Designing a minibinder against flagellar FliJ

The target was the flagellar FliJ protein of Plesiomonas shigelloides: MKALDLLLEQAGKKEQDASGHLSQARQQLSMHEAQMERIHEYRYDYCQQMSQRGCAGLNASEYHHLQQFIGHLDQNLVKQNYARRTFEEQADRARELWLDAKQKRKSLEMLVERREKQKQQKAAREEQKLNDEMAAQLLRRLQTQR

The starting minibinder was: MSEEIEEAMEEVKEAAADESLSDEEKEEKVKELAEKVKESDVPRSKIIIALIDLVIDVQPVNNLDVMVKLLELLKEVM

Computed backbone of the complex, before any changes:
């Protein structure tokens, strides 16, 4: 049936669109995580300089400012970890939508396959019926000629 | 602190907050600041303190790209 084929095509397009959305959501999460990692790396470097006395020639004022600065970086990282959860939720939702679209497409594929199987079975039964009629017709001719 | 560096720092802060600017335009403002810092006679200790204050001022804008570039500049100065 033409309608079932159209539904399958539409389901395929929806699955493809959902896959693209999932890819975008995962990329956004990955980019956010990369920036958080860079901040962690710089924080580590600054902490190393603070603990290695005499390194880089930091005076008392610079040391105090850097100490306060590390605290501000920690506060920012907490905020960014909360934001990361939002990106994770977006990716999780996109994955759920993609799986749902994939399942709907697979279900329609099964219905199309069942339809084709039923068509083949019907055609085989009609062919058998026709062969049986031809055999019966031949028998009738043989019986009337004696 | 030199007027040129103070102007450049204010421009970075303004650019970080300006949603109409592209990422490339914001990066250019940080590069201009870096050039002025490298050419300056201002004592290193004052530049470090000013950069720390700038990063803190930029944090509420939540522009991570600008913030990371400023962190890189601070590391280079230190």
């Amino acid at each position: 049936m033409k309608a079932l084929d159209l539904l399958l095509e539409q389901a395929g397009k929806k699955e493809q669109d959902a896959s693209g959305h999932l890819s975008q959501a995962r990329q956004q999460l990955s980019m956010h995580e990369a920036q958080m990692e860079r901040i962690h790396e710089y924080r580590y470097d600054y902490c190393q300089q603070m603990s290695q006395r005499g390194c880089a020639g930091l005076n008392a004022s610079e040391y105090h400012h850097l100490q306060q600065f590390i605290g501000h970086l920690d506060q920012n990282l907490v905020k960014q970890n909360y934001a990361r959860r939002t990106f994770e939720e977006q990716a999780d939702r996109a994955r759920e939508l993609w799986l749902d679209a994939k399942q709907k497409r697979k279900s329609l594929e099964m219905l199309v396959e069942r339809r084709e199987k039923q068509k083949q079975q019907k055609a085989a039964r009609e062919e058998q019926k026709l062969n049986d009629e031809m055999a019966a017709q031949l028998l009738r001719r043989l019986q009337t000629q004696r | 602190m030199s007027e040129e560096i103070e102007e450049a720092m204010e421009e970075v802060k303004e650019a970080a907050a300006d949603e109409s600017l592209s990422d490339e335009e914001k990066e250019e403002k940080v590069k201009e600041l870096a050039e002025k810092v490298k050419e300056s006679d201002v004592p290193r200790s004052k530049i470090i303190i000013a950069l720390i204050d700038l990063v803190i001022d930029v944090q509420p804008v939540n522009n991570l790209d600008v913030m990371v570039k400023l962190l890189e500049l601070l590391k280079e100065v230190m």

All structures and binding outcomes here were computed, and none was tested by experiment.

The first step was L71R+L74F, in the binder's fourth helix. Leu71 lay among the target's Ile39, Tyr42, Tyr46, Phe69 and Leu73, with a backbone hydrogen bond to Tyr46, while Leu74 touched Tyr46 and Phe69. The variant was predicted to bind far worse and could not be placed reliably. Burying a charge in that hydrophobic patch was a likely cause, though Phe74 may have contributed.

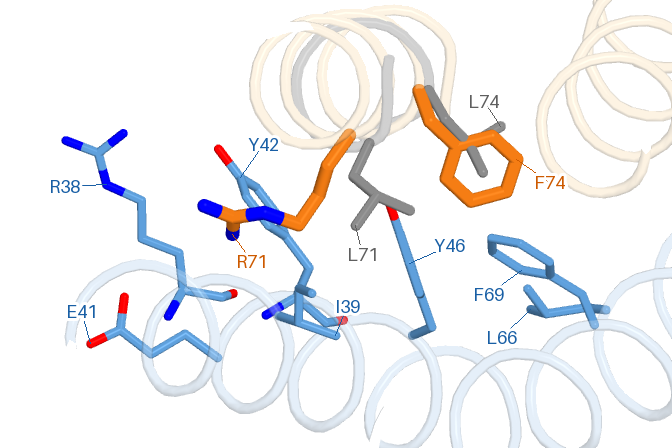
L71R+L74F overlaid on the earlier pose, with old side chains gray, new ones orange and target residues, including Tyr42, Tyr46 and Phe69, blue. Only one of the repeated predictions is pictured each time, with dashes for its possible hydrogen bonds; the text counts only contacts that most of the models share.

Next came E6K+I52F. Glu6, in the binder's first helix, had no steady target contact, and Ile52, in its third, rested on the target's His65, Leu66 and Phe69. This was a better predicted binder and became the running best. Phe52 kept the same partners and Lys6 found none. The binder's Gln59 gained a backbone hydrogen bond to target Asn76, while its Asn62 lost a hydrogen bond to target Gln80. These contacts did not clearly explain the gain.

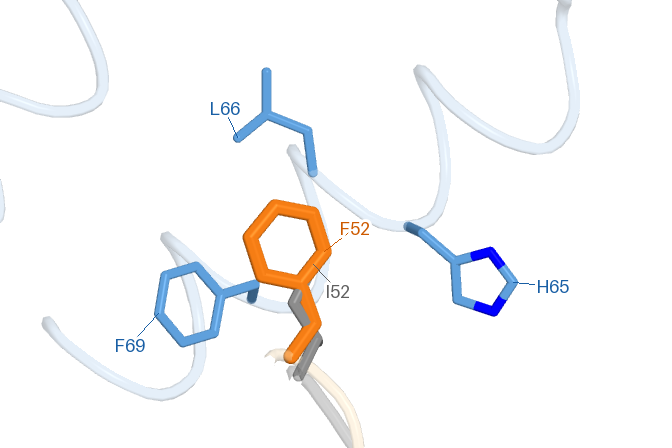
I52F beside the target's His65, Leu66 and Phe69.

L64F+L71K replaced two leucines of the fourth helix: Leu64, which touched the target's Gln35, Ile39 and Gln80, and Leu71 in the hydrophobic patch. Predicted binding was far worse, with no dependable arrangement of the two chains. Lysine, like arginine, would probably pay heavily for shedding water at position 71, although the effect of Phe64 could not be separated.

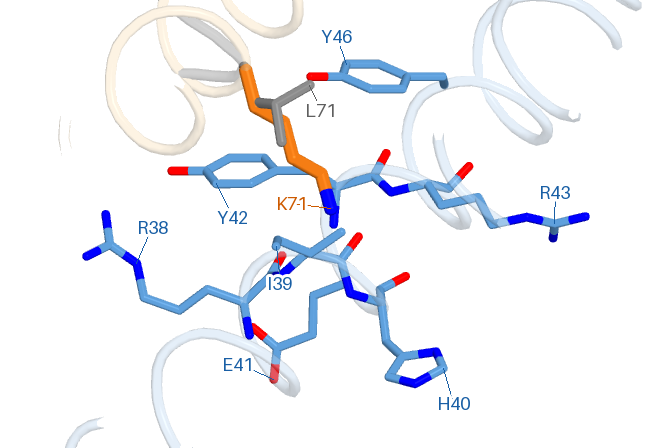
L71K overlaid on the earlier pose near the target's Ile39, Tyr42 and Tyr46.

In V55M+K75V, the binder gave up a valine against target Phe69 and a lysine that lay along target Tyr42 and formed a salt bridge with Asp45. The result was a poorer predicted binder in a shifted pose. Met55 still met Phe69, but the binder's Phe52 left that ring, and Val75 touched the target's Gln49 and Arg53. Losing the salt bridge may have let the binder slide.

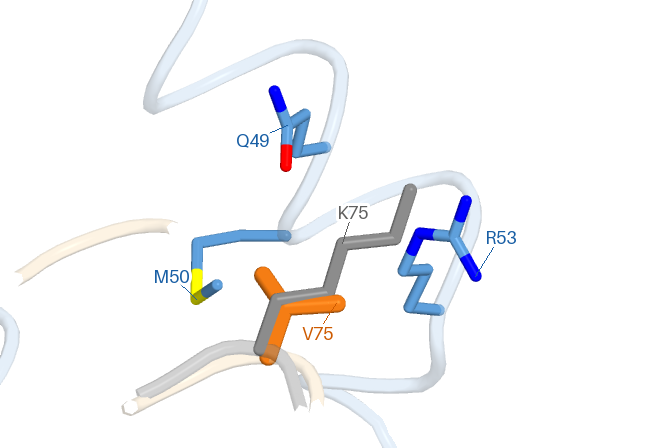
K75V near the target's Gln49, Met50 and Arg53, with the old binder overlaid on the new pose.

The following step, L64Y+D65M, changed Leu64, at the target's Gln35, Ile39 and Gln80, and its neighbor Asp65, which hydrogen-bonded to Gln35. It was predicted to bind worse. Tyr64 made hydrogen bonds to the target's His32 and Gln80 but no longer touched Ile39, and Met65 had no steady partner. The new polar contacts apparently did not repay what was lost.

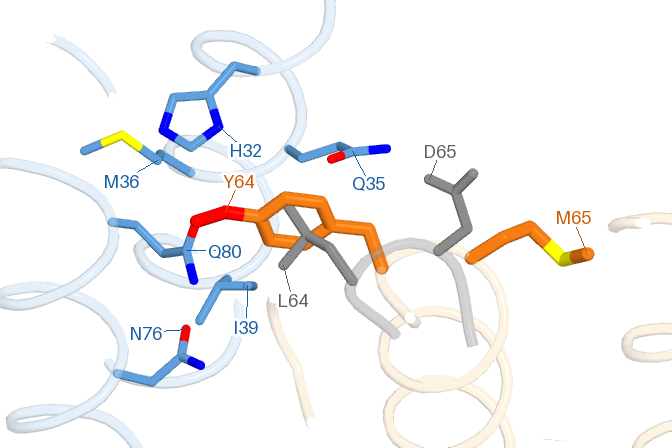
L64Y+D65M with the target's His32, Gln35, Ile39 and Gln80.

F52W+L64W put tryptophan at two sites, one facing the target's His65, Leu66 and Phe69, the other its Gln35, Ile39 and Gln80. A much poorer predicted binder resulted, without a credible docked structure. One or both large rings may have held the helices apart.

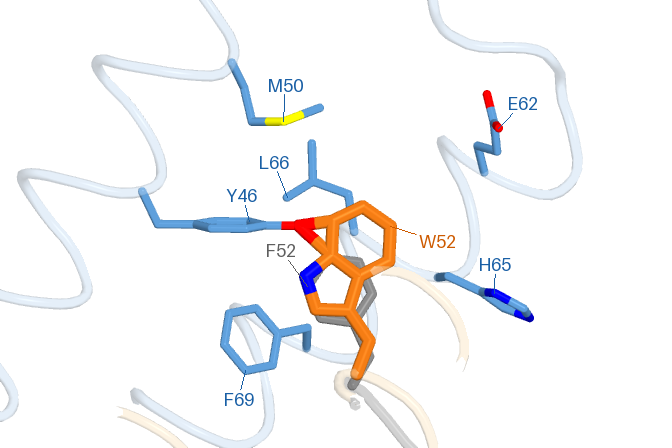
F52W among the target's Tyr46, His65, Leu66 and Phe69.

M78Q changed only the binder's C-terminal residue, which leaned on the target's Tyr46 and Met50. This variant was predicted to bind far worse, and its placement became uncertain. Glutamine is about as long as methionine but ends in a polar amide, which suggests that the nonpolar contact mattered even at the end of the chain.

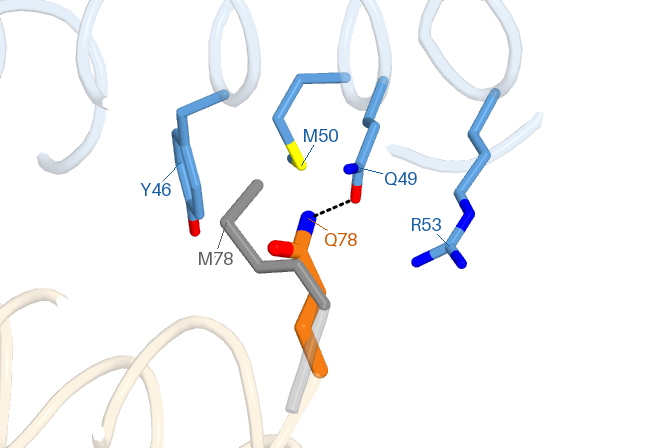
M78Q near the target's Tyr46, Gln49 and Met50.

V61D altered a valine at the end of the third helix that only grazed the target's Lys79 and Gln80. Predicted binding was essentially unchanged, and the replacement was not kept. Asp61 merely brushed Lys79. The binder's Pro60 picked up target Asn76, while its Gln59 lost hydrogen bonds to target His72 and Asn76. At this probably exposed rim, a nearby opposite charge seemed to offer little.

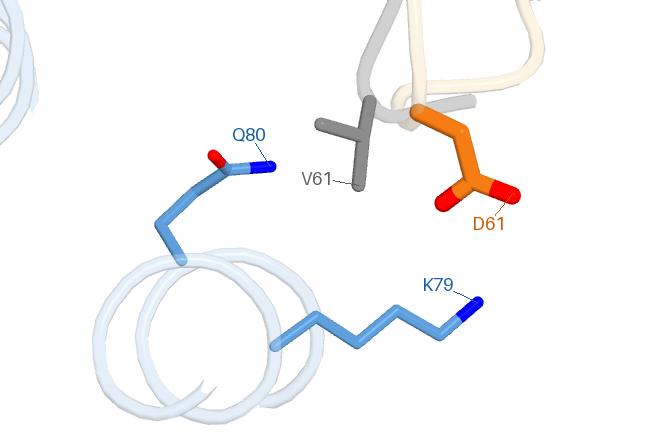
V61D beside the target's Lys79 and Gln80.

With I56K+L64S, polar residues replaced Ile56, which sat against target His72, and Leu64, against target Gln35, Ile39 and Gln80. The pair made a far poorer predicted binder with no trustworthy pose. Serine would cover much less surface than leucine, and lysine would bring a charge into the interface; either could have been responsible.

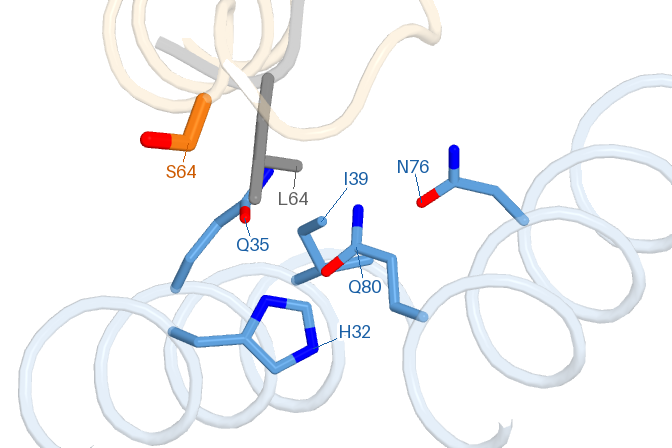
L64S facing the target's Gln35, Ile39 and Gln80.

I49N+I56Q exchanged two isoleucines of the third helix for amides. Ile49 had touched the target's Glu62 and His65, and Ile56 its His72. The design was predicted to bind worse, and no reliable complex emerged. Histidine rings offer flat surfaces for packing, so this face of the helix may have needed nonpolar side chains despite its polar partners.

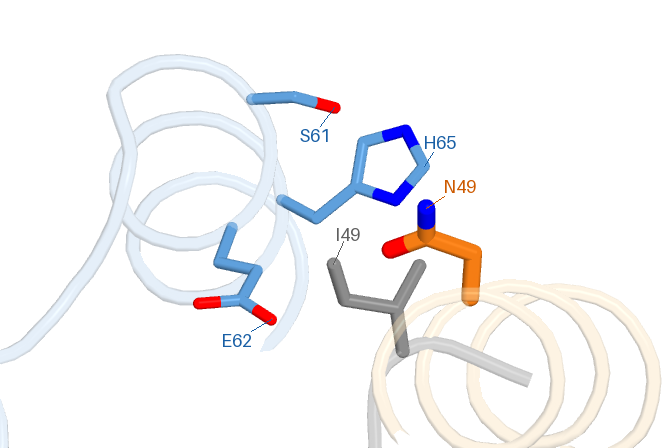
I49N next to the target's Ser61, Glu62 and His65.

M78Y returned to the binder's terminal methionine and its contacts with target Tyr46 and Met50. Binding was predicted to be much worse, with the docking left unresolved. A rigid ring with a hydroxyl perhaps could not settle where the flexible methionine had.

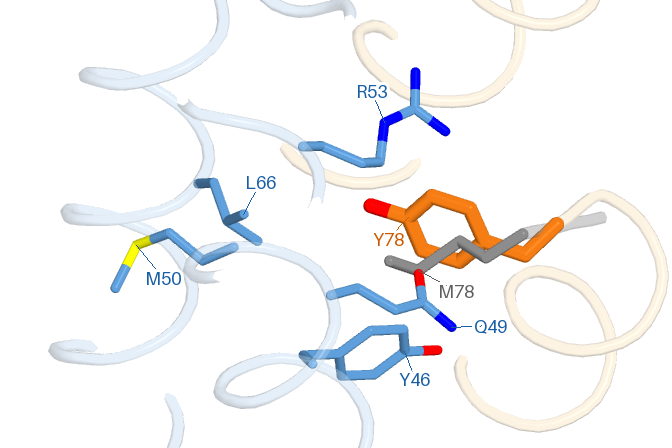
M78Y with the target's Tyr46, Met50 and Arg53.

Then came V68Y+K75L in the fourth helix. Val68 nestled against the target's Arg38 and Ile39, while Lys75 ran past its Tyr42 to pair with Asp45. This was a far poorer predicted binder, lacking a well-defined pose. Leucine could not keep the salt bridge and tyrosine may have crowded the valine's site, but their effects were not separable.

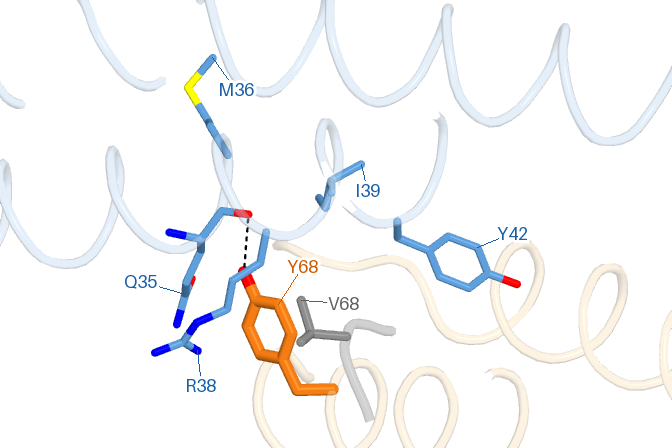
V68Y near the target's Arg38, Ile39 and Tyr42.

L71Y was a single replacement of the leucine surrounded by the target's Ile39, Tyr42, Tyr46, Phe69 and Leu73. It was predicted to bind far worse and found no convincing position on the target. Here the loss belonged to position 71 alone. Although lined with aromatic rings, the site seemed unable to accept tyrosine's bulk, its hydroxyl, or both.

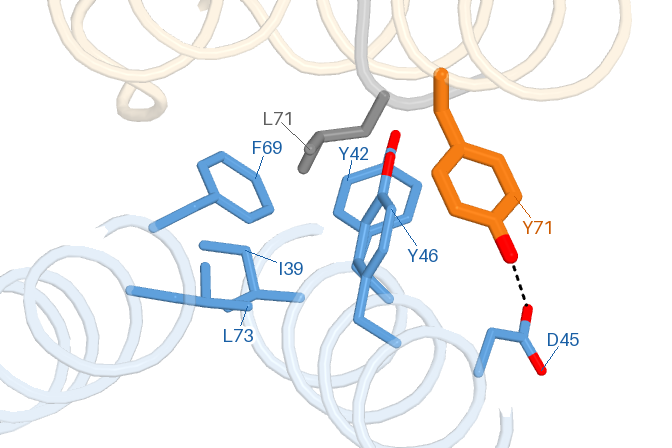
L71Y among the target's Ile39, Tyr42, Tyr46, Phe69 and Leu73.

M78R placed a charge where methionine had met the target's Tyr46 and Met50. The variant was a poorer predicted binder, though it still docked. Arg78 touched target Gln49 instead, and the binder's Leu71 and Gln59 lost their hydrogen bonds to the target. New contacts, including a hydrogen bond from binder Asp53 to target His65, did not compensate. As with glutamine and tyrosine, losing methionine's nonpolar fit was the likely cost.

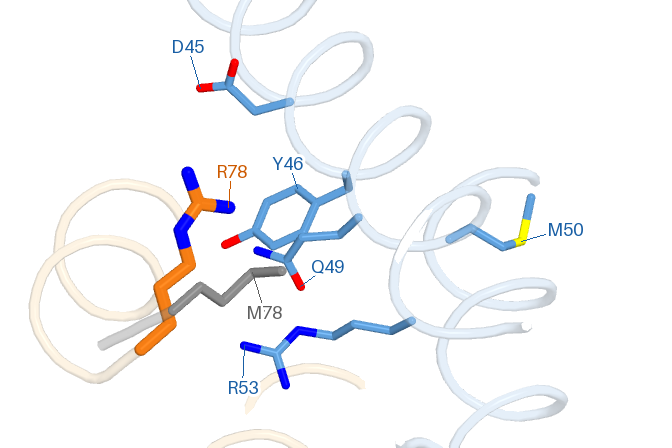
M78R beside the target's Tyr46, Gln49 and Met50.

I49R replaced the isoleucine lying against the target's Glu62 and His65. Predicted binding got worse. Arg49 only skimmed those residues and target Ser61, forming no salt bridge with Glu62, and the binder's Gln59 lost its hydrogen bonds to the target. Useful packing seemed to have been traded for a charge pair that never formed.

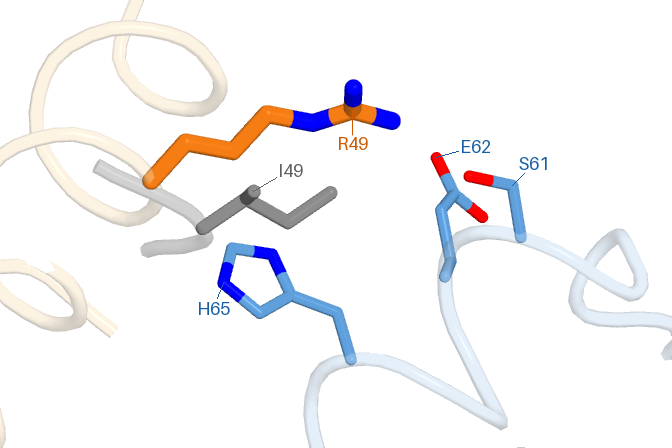
I49R near the target's Ser61, Glu62 and His65.

I56V+Q59M changed two third-helix residues that touched target His72. Gln59 also hydrogen-bonded to that histidine's backbone and, through its own backbone, to target Asn76. The design was predicted to bind far better and became the running best. Val56 touched the target's Phe69 as well as His72, and Met59 lay across His72, Leu73 and Asn76. Binder Asn62 regained its hydrogen bond to target Gln80, while binder Ile49 let go of target Glu62. Methionine plausibly extended the hydrophobic core and the smaller valine allowed a closer fit, but neither was tested alone.

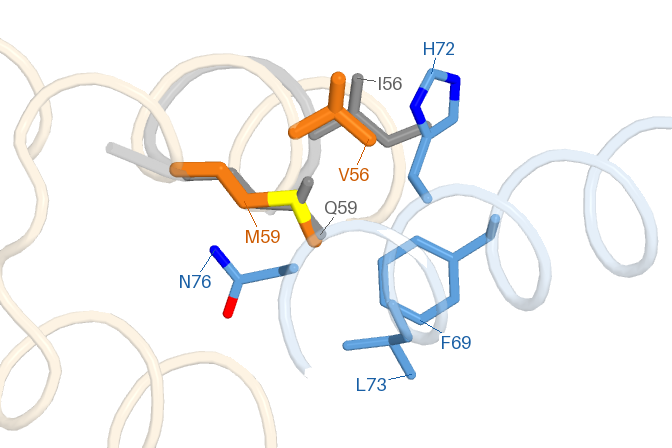
I56V+Q59M with the target's Phe69, His72, Leu73 and Asn76.

On that background, L71F+K75H changed the leucine in the hydrophobic patch and the lysine at target Tyr42 and Asp45. It gave a much poorer predicted binder. Phe71 kept the leucine's neighbors but not the backbone hydrogen bond to target Tyr46, and His75 touched Tyr42 without the salt bridge. The binder's Met67 and Leu74 also lost target Asn76 and Phe69, respectively, as though the larger ring had propped the helix away.

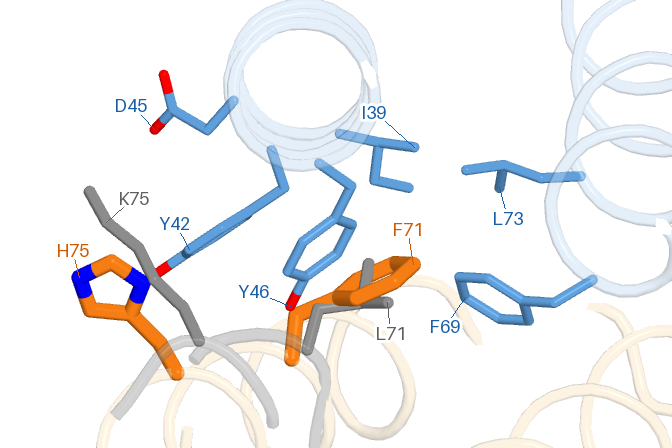
L71F+K75H against the target's Tyr42, Asp45, Tyr46 and Phe69.

L71F+K75G replaced the same buried leucine and salt-bridging lysine, now leaving no side chain at 75. It too was predicted to bind far worse, and could not be docked with any certainty. Beyond possible crowding by Phe71, glycine removed the charge and may have loosened the end of the helix.

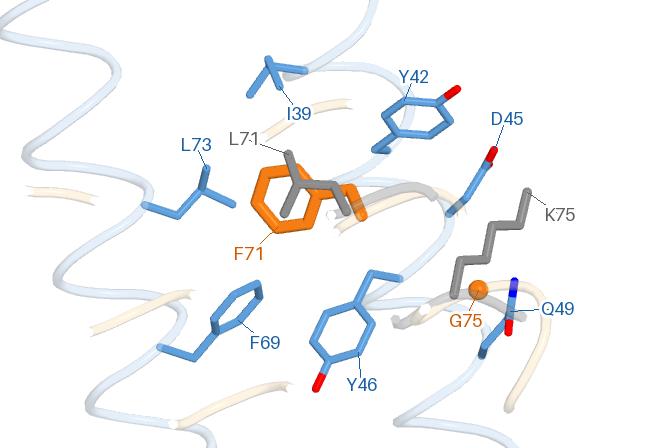
L71F+K75G near the target's Tyr42, Asp45, Tyr46 and Leu73.

F52A removed the binder ring that rested on the target's His65, Leu66 and Phe69. This was a better predicted binder and was kept. Ala52 touched only Phe69, but the binder's Ile48 now reached target Leu66, its Ile49 regained target Glu62, and its Asp53 hydrogen-bonded to target His65. The small side chain probably let the surrounding helix settle closer, so that its neighbors gained more than it gave up.

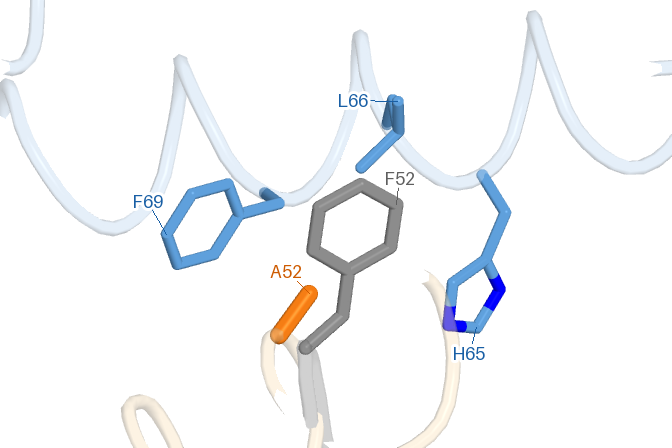
F52A beside the target's His65, Leu66 and Phe69.

That design was the best overall, carrying E6K+I52A+I56V+Q59M, and was predicted to bind far better than the start. Its sequence was: MSEEIKEAMEEVKEAAADESLSDEEKEEKVKELAEKVKESDVPRSKIIIALADLVVDVMPVNNLDVMVKLLELLKEVM

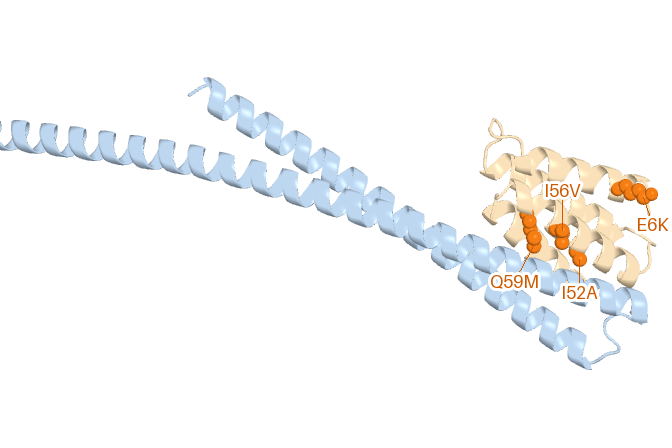
The final complex, with the target pale blue, the binder pale orange and side chains that differ from the start as orange spheres.

The predictions favored a binder that laid two helices over the target's Ile39, Tyr42, Tyr46, Phe69 and Leu73 with mostly aliphatic side chains. On the binder's fourth helix, that meant leucine at the central position 71, flanked by Leu64, Val68 and Leu74, with Lys75 paired to target Asp45 and the terminal Met78 against target Tyr46. The evidence was firmest for 71 and 78, since the others changed only in pairs. On the binder's third helix, the preferred set was isoleucine at 49, a small residue at 52, valines at 55 and 56, and methionine at 59. Hydrogen bonds from binder Asp53 and Asn62 to target His65 and Gln80 bordered this core.

The predictions argued against charges or aromatic rings at binder position 71, polar or charged replacements at 49 and 78 and, less directly, large rings at 64 and 68, polar residues at 56 or loss of the lysine at 75. They favored a close, nonpolar fit over added bulk or an extra charge at the rim.